# A helical minibinder for a Sphingomonadales GDP-mannose pyrophosphatase

The target, GDP-mannose pyrophosphatase: MEAHVAPWGDGGQWEFVKRARGIQAAVIVALTDLHELVLVEQYRAPLGCPCIELPAGLVGDETEGEDVFDSARRELFEETGFEAETWEAFGEFASSPGMVGEIFHLYRATRLTRTGPGGGVDNEGIVPHIVPVSQIPSFIESARARGCAIDTRLLIGLSLV

The starting binder: DEKYLEILLASFVQVIAEYQDEGGDEAKEKLRRVYKQIAKKSGDPEVVEYVKNRLELILAIIR

A model of the two together, with the target as the first chain:
């Protein structure tokens, strides 16, 4: 199965992507100045267990005209309490091209400042984790022992740490 | 350096999509092949070390 990336800049292709926007997500690789990766843990009803993920959220479902970058900044802050001074965009990737046409936009965020508590809005039960990159394998092993699943987009994000 | 990062990302996205279909053992083998190709073609030891370190993190997590 191959990665799926929707074309841009073509009138007909652009219209197709606009109609599929409700399935677009922003996914953030957020690294502290101490080389720690910011992860989130949240219960996922379809899985029946908590899941370890990168901070992420759907684009444009709450705010008219909010672009992907603004969505990424908002989701990082809401879920983790971090703001970042530096952002790099790495383009669009298909999550599960054989099942759904979801596109995720991958960012790396650095020079982080924690300005809020995180955890999502209205007690959604999102738990931020700040994990030294060198300790990610042991962190994941421990999370699995607790019954957590691991989101595959986290694996893709590890190439950016 | 940015060019190798893009190649790495594209390769890992493809392999991880296949991981959902094929299972962890197949995905690990394909990731090792990607690393070997990059290491063989790159003349820059820093690029090779960069790729190796990220691959090791990913391989340690795939079951």
């Amino acid at each position: 199965m191959e990665a799926h990336v929707a074309p841009w800049g073509d009138g007909g292709q652009w219209e197709f992507v606009k109609r599929a926007r409700g399935i677009q997500a922003a996914v953030i690789v957020a690294l502290t100045d101490l080389h720690e990766l910011v992860l989130v843990e949240q219960y996922r009803a379809p899985l029946g267990c908590p899941c370890i993920e990168l901070p992420a959220g759907l684009v444009g479902d709450e705010t008219e005209g909010e672009d992907v970058f603004d969505s990424a900044r908002r989701e990082l802050f809401e879920e983790t309490g971090f703001e970042a001074e530096t952002w790099e965009a790495f383009g669009e990737f298909a999550s599960s091209p054989g099942m759904v046409g979801e596109i995720f936009h991958l960012y790396r965020a650095t020079r982080l400042t924690r300005t809020g508590p995180g955890g999502g809005v209205d007690n959604e039960g999102i738990v931020p984790h700040i994990v030294p990159v060198s300790q990610i394998p042991s962190f994941i092993e421990s999370a699995r022992a607790r019954g957590c699943a691991i989101d595959t987009r986290l694996l893709i994000g590890l190439s950016l740490v | 350096d940015e060019k190798y990062l893009e190649i790495l990302l594209a390769s890992f996205v493809q392999v991880i999509a296949e991981y959902q279909d094929e299972g962890g053992d197949e995905a690990k083998e394909k990731l090792r092949r990607v690393y070997k190709q990059i290491a063989k073609k790159s003349g820059d030891p820093e690029v090779v070390e960069y790729v190796k370190n990220r691959l090791e993190l990913i391989l340690a997590i795939i079951r």

The site combines a patch of target strands, bearing Phe90, Phe93 and Leu106, with a helical surface that includes Pro137, Ile140 and the stretch from Thr152 to Leu160. The binder's helix 1 lies across both, while helix 3 runs past Pro137 and the target's terminal Val161. Residues numbered up to 63 are the binder's, and higher numbers are the target's. All structures and effects on binding here are computed by a prediction model, not measured in a laboratory.

## The face of helix 1

L5A + L8A + I16V + Q20K is predicted to strengthen binding greatly. Ala5 settles against target Phe90, which the leucine only grazed, and Ala8 keeps the contact with Ser159. Val16 holds Leu155 and Ile156 but gives up Thr152, while Lys20 hydrogen-bonds to Thr152 and the Ser95 backbone. Smaller side chains may let the helix seat better, though no change is tested alone. This mutant becomes the current lead.

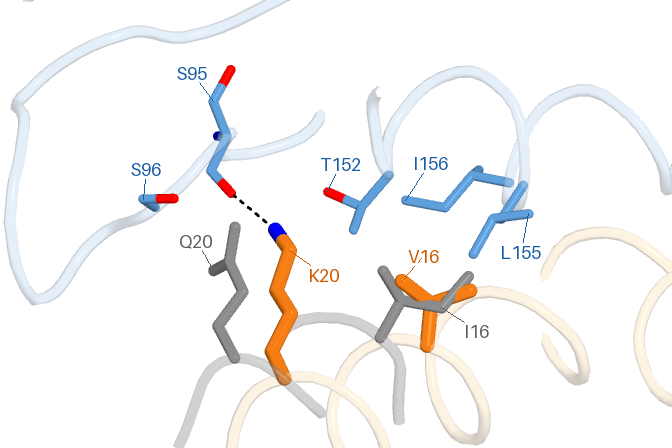
I16V and Q20K near target Ser95, Thr152, Leu155 and Ile156, with old side chains gray, new ones orange and target residues blue. Dashes in these pictures mark polar contacts in a single prediction; some don't hold up in repeat predictions, and the text doesn't count them.

With F12I, predicted binding weakens sharply. Phe12 spans target Ile156, Leu158 and Ser159, whereas isoleucine reaches only Ser159. In this lead, the ring seems to supply hydrophobic packing that a shorter side chain cannot.

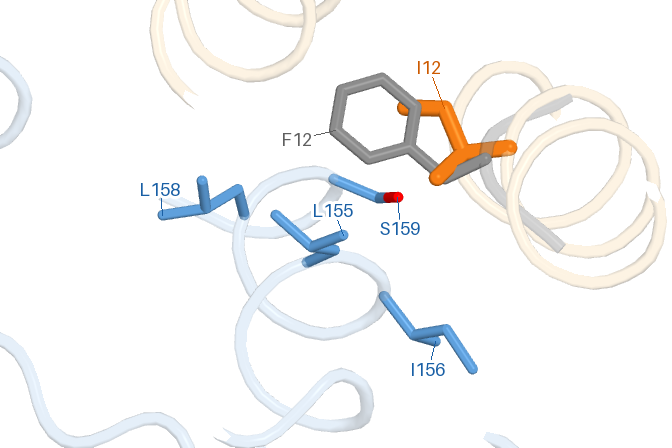
F12I beside target Ile156, Leu158 and Ser159.

A5S + F12S + L57N is also predicted to weaken binding. Ser12 hydrogen-bonds to target Ser159, but Ser5 loosens from Phe90 and Asn57 leaves Pro137. The new bond probably cannot repay the lost nonpolar packing.

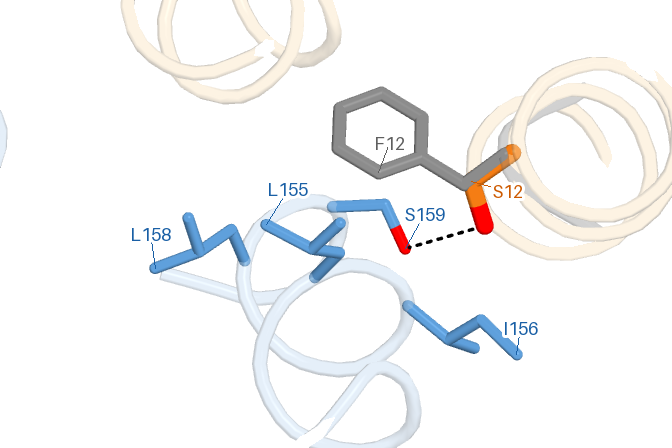
F12S beside target Ile156, Leu158 and Ser159.

For V13A, the model predicts much weaker binding. Val13 rests on target Phe93, and alanine makes no lasting contact. Lys20 also loses its bond to Ser95, suggesting that the valine supports this end of the helix.

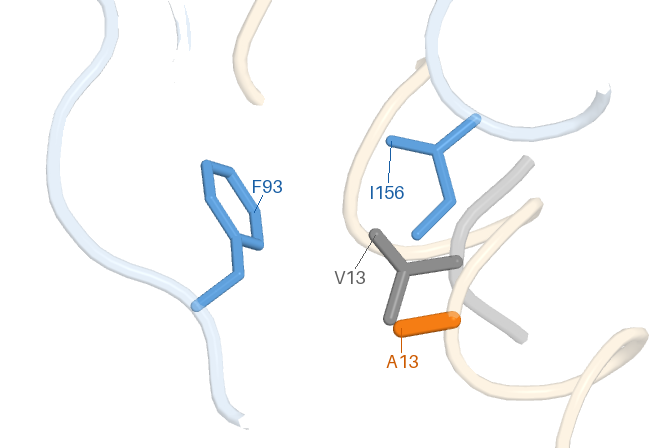
V13A with target Phe93 and Ile156.

A5W likewise carries a large predicted loss. Tryptophan finds no stable contact where alanine touched target Phe90, the binder shifts, and Leu9 comes off Phe90 and Leu106. The indole is apparently too bulky here.

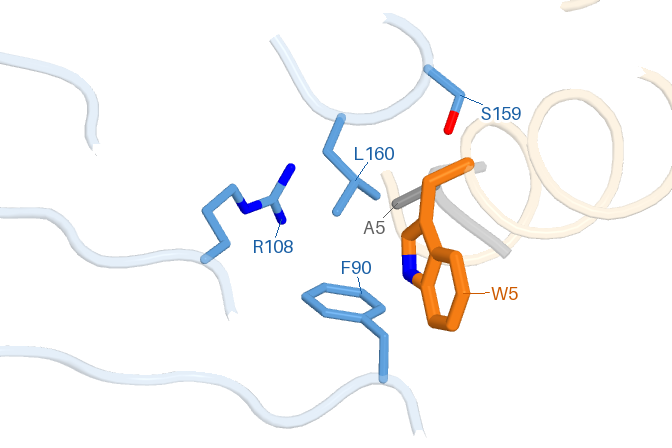
A5W near target Phe90, Arg108, Ser159 and Leu160.

## Both helices and the edge of the sheet

V16I + Y50V + I61F is predicted to weaken binding severely, and the model cannot place the binder reliably. In the current lead, Val16 and Ile61 both meet target Leu155, Ile61 also covers Ile140, and Tyr50 is only lightly engaged. Crowding around Leu155 is plausible, but there are no dependable new contacts to inspect.

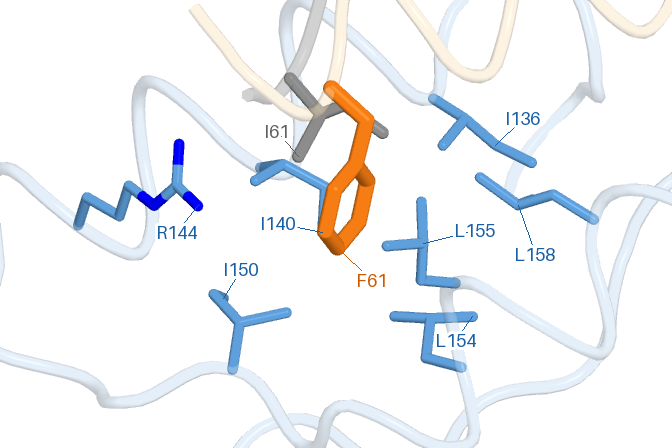
I61F among target Ile140, Arg144, Leu155 and Leu158.

Predicted binding weakens with L9A + Y19R + Y50K. Alanine abandons the Phe90, Phe93 and Leu106 cluster that Leu9 covers. Arg19 trades tyrosine's packing on Leu155 for a hydrogen bond to Thr152, Lys50 holds nothing, and the binder moves. The uncovered cluster is a likely contributor.

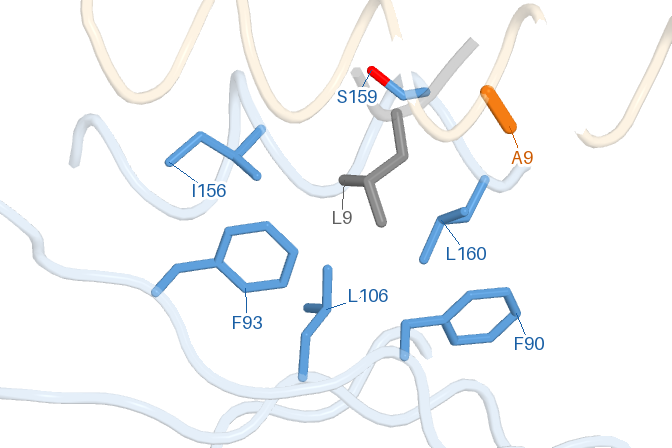
L9A against target Phe90, Phe93 and Leu106.

Y19F + R54K + R63W is expected to weaken binding greatly, with no trustworthy placement. In the lead, Tyr19 touches target Leu155, Arg54 hydrogen-bonds to the Val161 backbone, and Arg63 has no steady partner. Lysine may lack arginine's reach and bonding geometry, but the three changes cannot be separated.

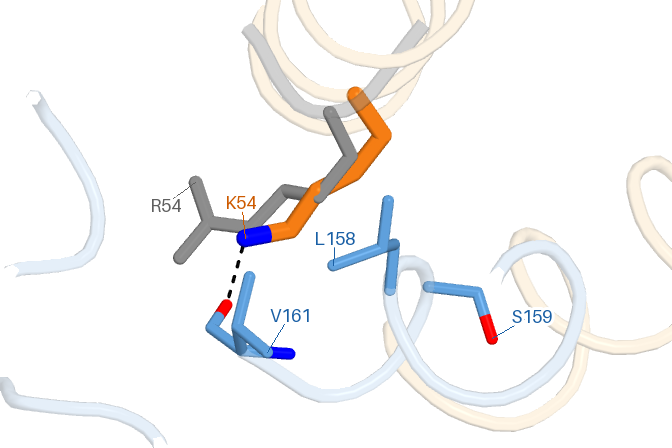
R54K near target Leu158, Ser159 and Val161.

E2R + E46D + A60S is predicted to strengthen binding. Where Glu2 had no steady partner, Arg2 hydrogen-bonds to the backbone of target Ala89 and lies against Phe90. Asp46 stays off the target, and Ser60 keeps alanine's contact with Pro137. Arg2 is the likeliest contributor, though it is not isolated. Elsewhere, Leu9 and Val13 gain packing while Phe12 largely disengages. This mutant is now the current lead.

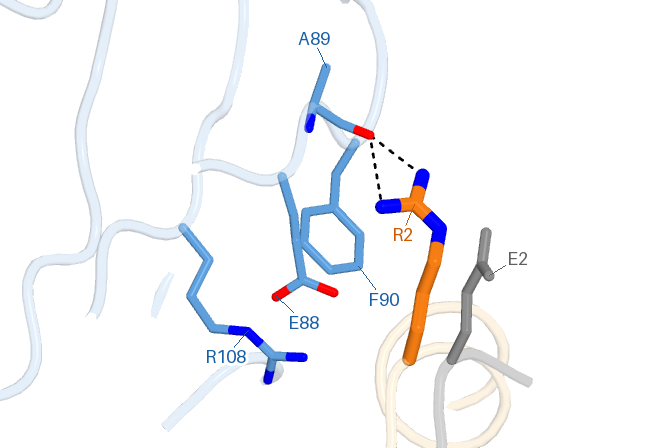
E2R beside target Glu88, Ala89, Phe90 and Arg108.

L9A alone is predicted to weaken binding greatly. Leucine bridges target Phe90, Phe93 and Leu106 on the sheet with Ser159 and Leu160 on the helix, while alanine only brushes this pocket. A methyl group appears too small to fill it.

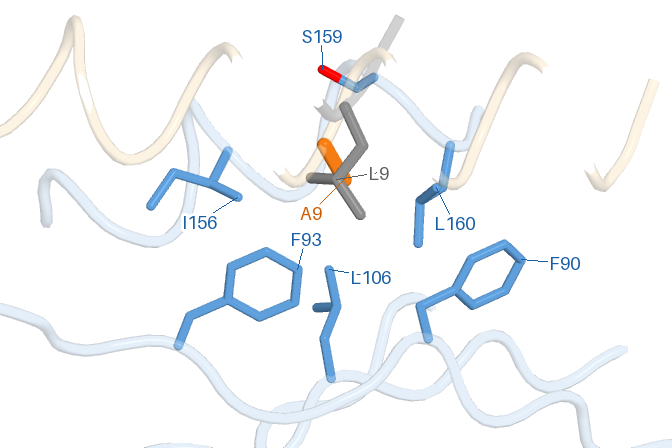
L9A between target Phe90, Phe93, Leu106, Ser159 and Leu160.

A8L + A17L + R63K brings a steep predicted drop in binding. Leu17 reaches target Leu155, which alanine did not, but Leu8 loses Ser159, and Lys63 keeps a positive charge beside Arg144. The binder shifts, with Lys3 taking Arg2's place at Ala89 and Phe90. The added bulk may push helix 1 out of register.

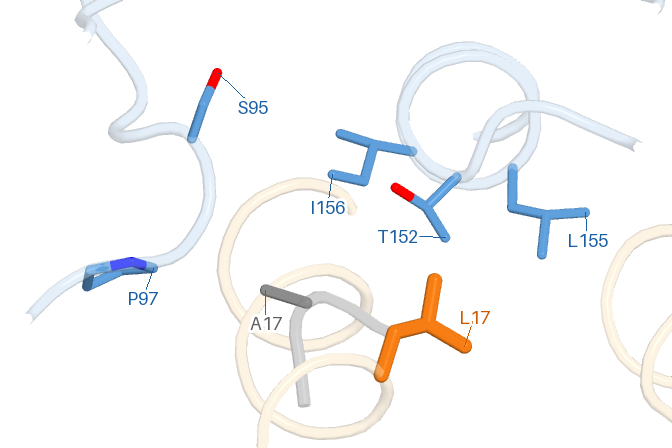
A17L near target Thr152, Leu155 and Ile156.

## Helix 3 and the target's C-terminal end

Y50M is predicted to weaken binding. In this lead, the Tyr50 hydroxyl bonds to the backbone of target Ser159, which methionine's side chain cannot do. The binder slides, and Arg2 and Ala5 leave Phe90, so the tyrosine may help fix its position.

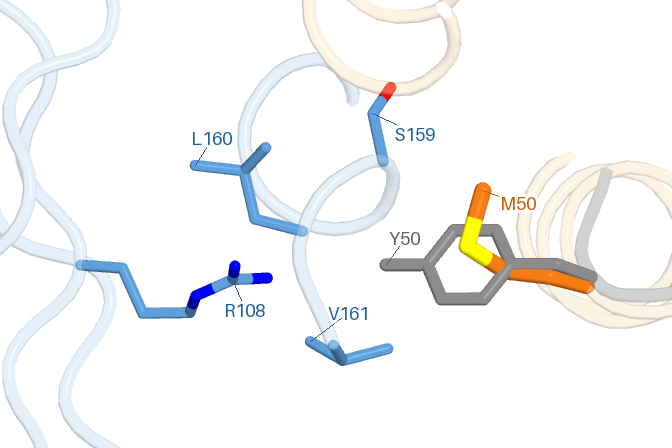
Y50M near target Arg108, Ser159 and Val161.

The predicted weakening from R54E is large, and the complex becomes too uncertain to interpret. Arg54 lies on target Ser159 and bonds to the Val161 backbone. Glutamate cannot donate that bond and might be repelled by the terminal carboxylate.

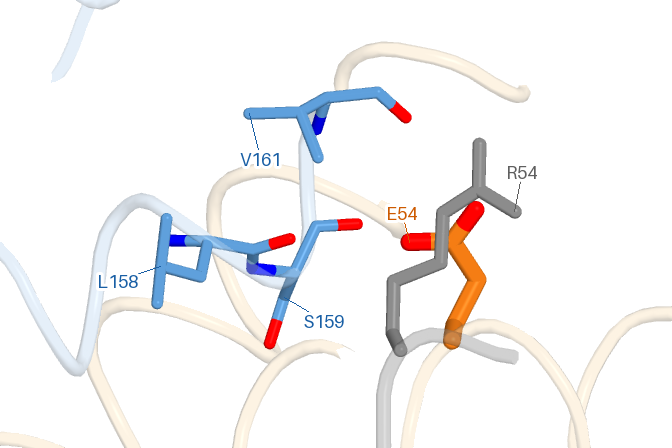
R54E, laid onto the earlier design's pose, near target Leu158, Ser159 and Val161.

L57Y is also expected to weaken binding drastically, again without a reliable placement. Leu57 nestles among target Ile136, Pro137 and Leu158, a hydrophobic spot that may be too tight for a rigid ring with a polar tip.

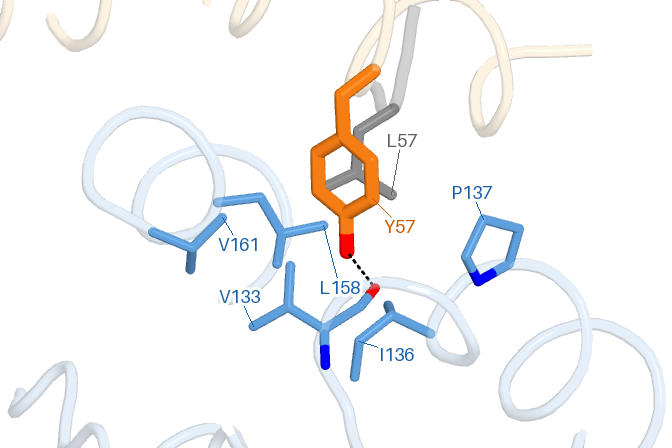
L57Y among target Ile136, Pro137 and Leu158.

## Helix 1 across the sheet and target helix

V13M + V16Y + R63Q gives much weaker predicted binding. Met13 preserves valine's contacts with target Phe93 and Ile156, and Gln63 stays on Arg144 without the like charge. Tyr16, however, loses Leu155 and Ile156 and only skims Thr152. That makes it the leading suspect, though it is not tested alone.

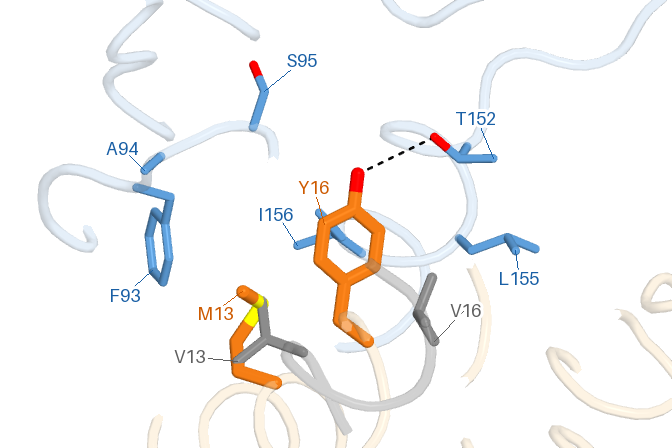
V13M and V16Y near target Phe93, Thr152, Leu155 and Ile156.

D1S + L9F + I58V + S60A is predicted to weaken binding. Ser1 loses aspartate's faint contact with target Arg108, while Val58 and Ala60 keep Leu158 and Pro137, respectively. Phe9 retains only Ser159 from leucine's pocket, and the binder shifts. Shape probably matters here as much as hydrophobicity.

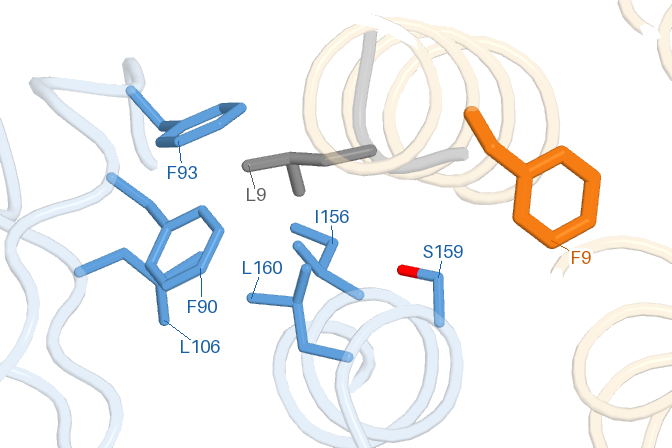
L9F with target Phe90, Phe93, Leu106 and Ser159.

F12I, made on the current lead, is predicted to strengthen binding. Here Phe12 only grazes target Ser159, and isoleucine packs against it. Tyr19 and Lys20 gain Thr152, and Lys20 bonds to the Ser95 backbone. The same change was costly earlier, when the ring was well engaged, but now there seems to be little ring packing to lose. This mutant is carried forward.

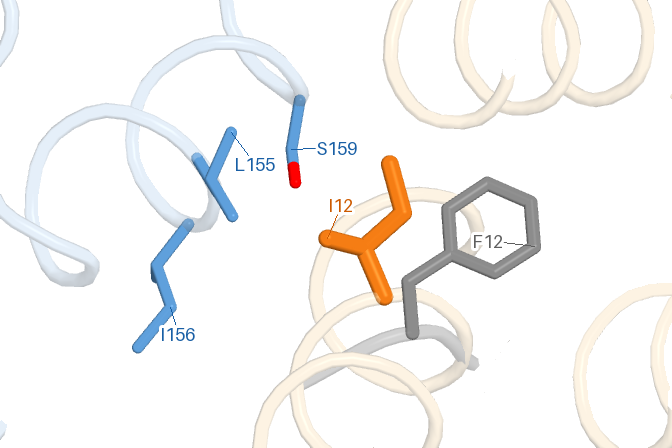
F12I beside target Leu155, Ile156 and Ser159.

V13A + A17K + K30Y is predicted to weaken binding substantially. Ala13 makes only glancing contact with target Phe93, where valine packed, and positions 17 and 30 have no steady partner before or after. This agrees with the earlier result for V13A alone.

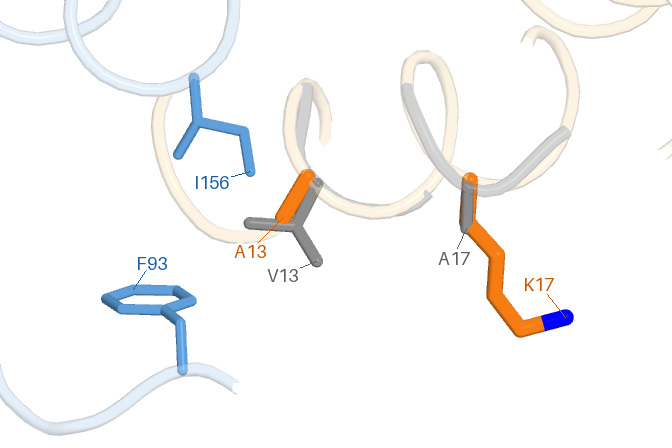
V13A and A17K near target Phe93 and Ile156.

## What the site asks of a binder

The best design carries E2R + L5A + L8A + F12I + I16V + Q20K + E46D + A60S. It is predicted to bind far more strongly than the start, with a confidently modelled interface.

Its sequence: DRKYAEIALASIVQVVAEYKDEGGDEAKEKLRRVYKQIAKKSGDPDVVEYVKNRLELILSIIR

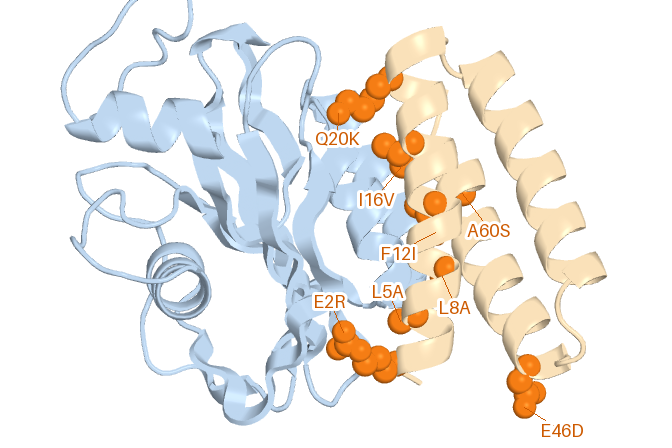
The final complex, with the target pale blue, the binder pale orange and side chains that differ from the start as orange spheres.

The predictions favor a closely fitted aliphatic core: Leu9 in the pocket formed by target Phe90, Phe93 and Leu106, Val13 on Phe93, and Leu57 among Ile136, Pro137 and Leu158. Ile61 covers Ile140 and Leu155. The better designs also have alanine at 5 and 8 and valine at 16, although those changes arrived together. Position 12 depends on context, favoring phenylalanine while the ring is engaged and isoleucine in the later background.

Around that core, the predictions favor side chains that can hydrogen-bond to exposed target backbone: Arg2 to Ala89, Lys20 to Ser95, Tyr50 to Ser159 and Arg54 to Val161. Single changes support the last two most directly.

They disfavor alanine at 9 or 13, large aromatics at 5 or 57, methionine at 50 and an acid at 54. With less certainty, because other changes came along, they also argue against rings at 9, 16 or 61 and extra bulk at 8.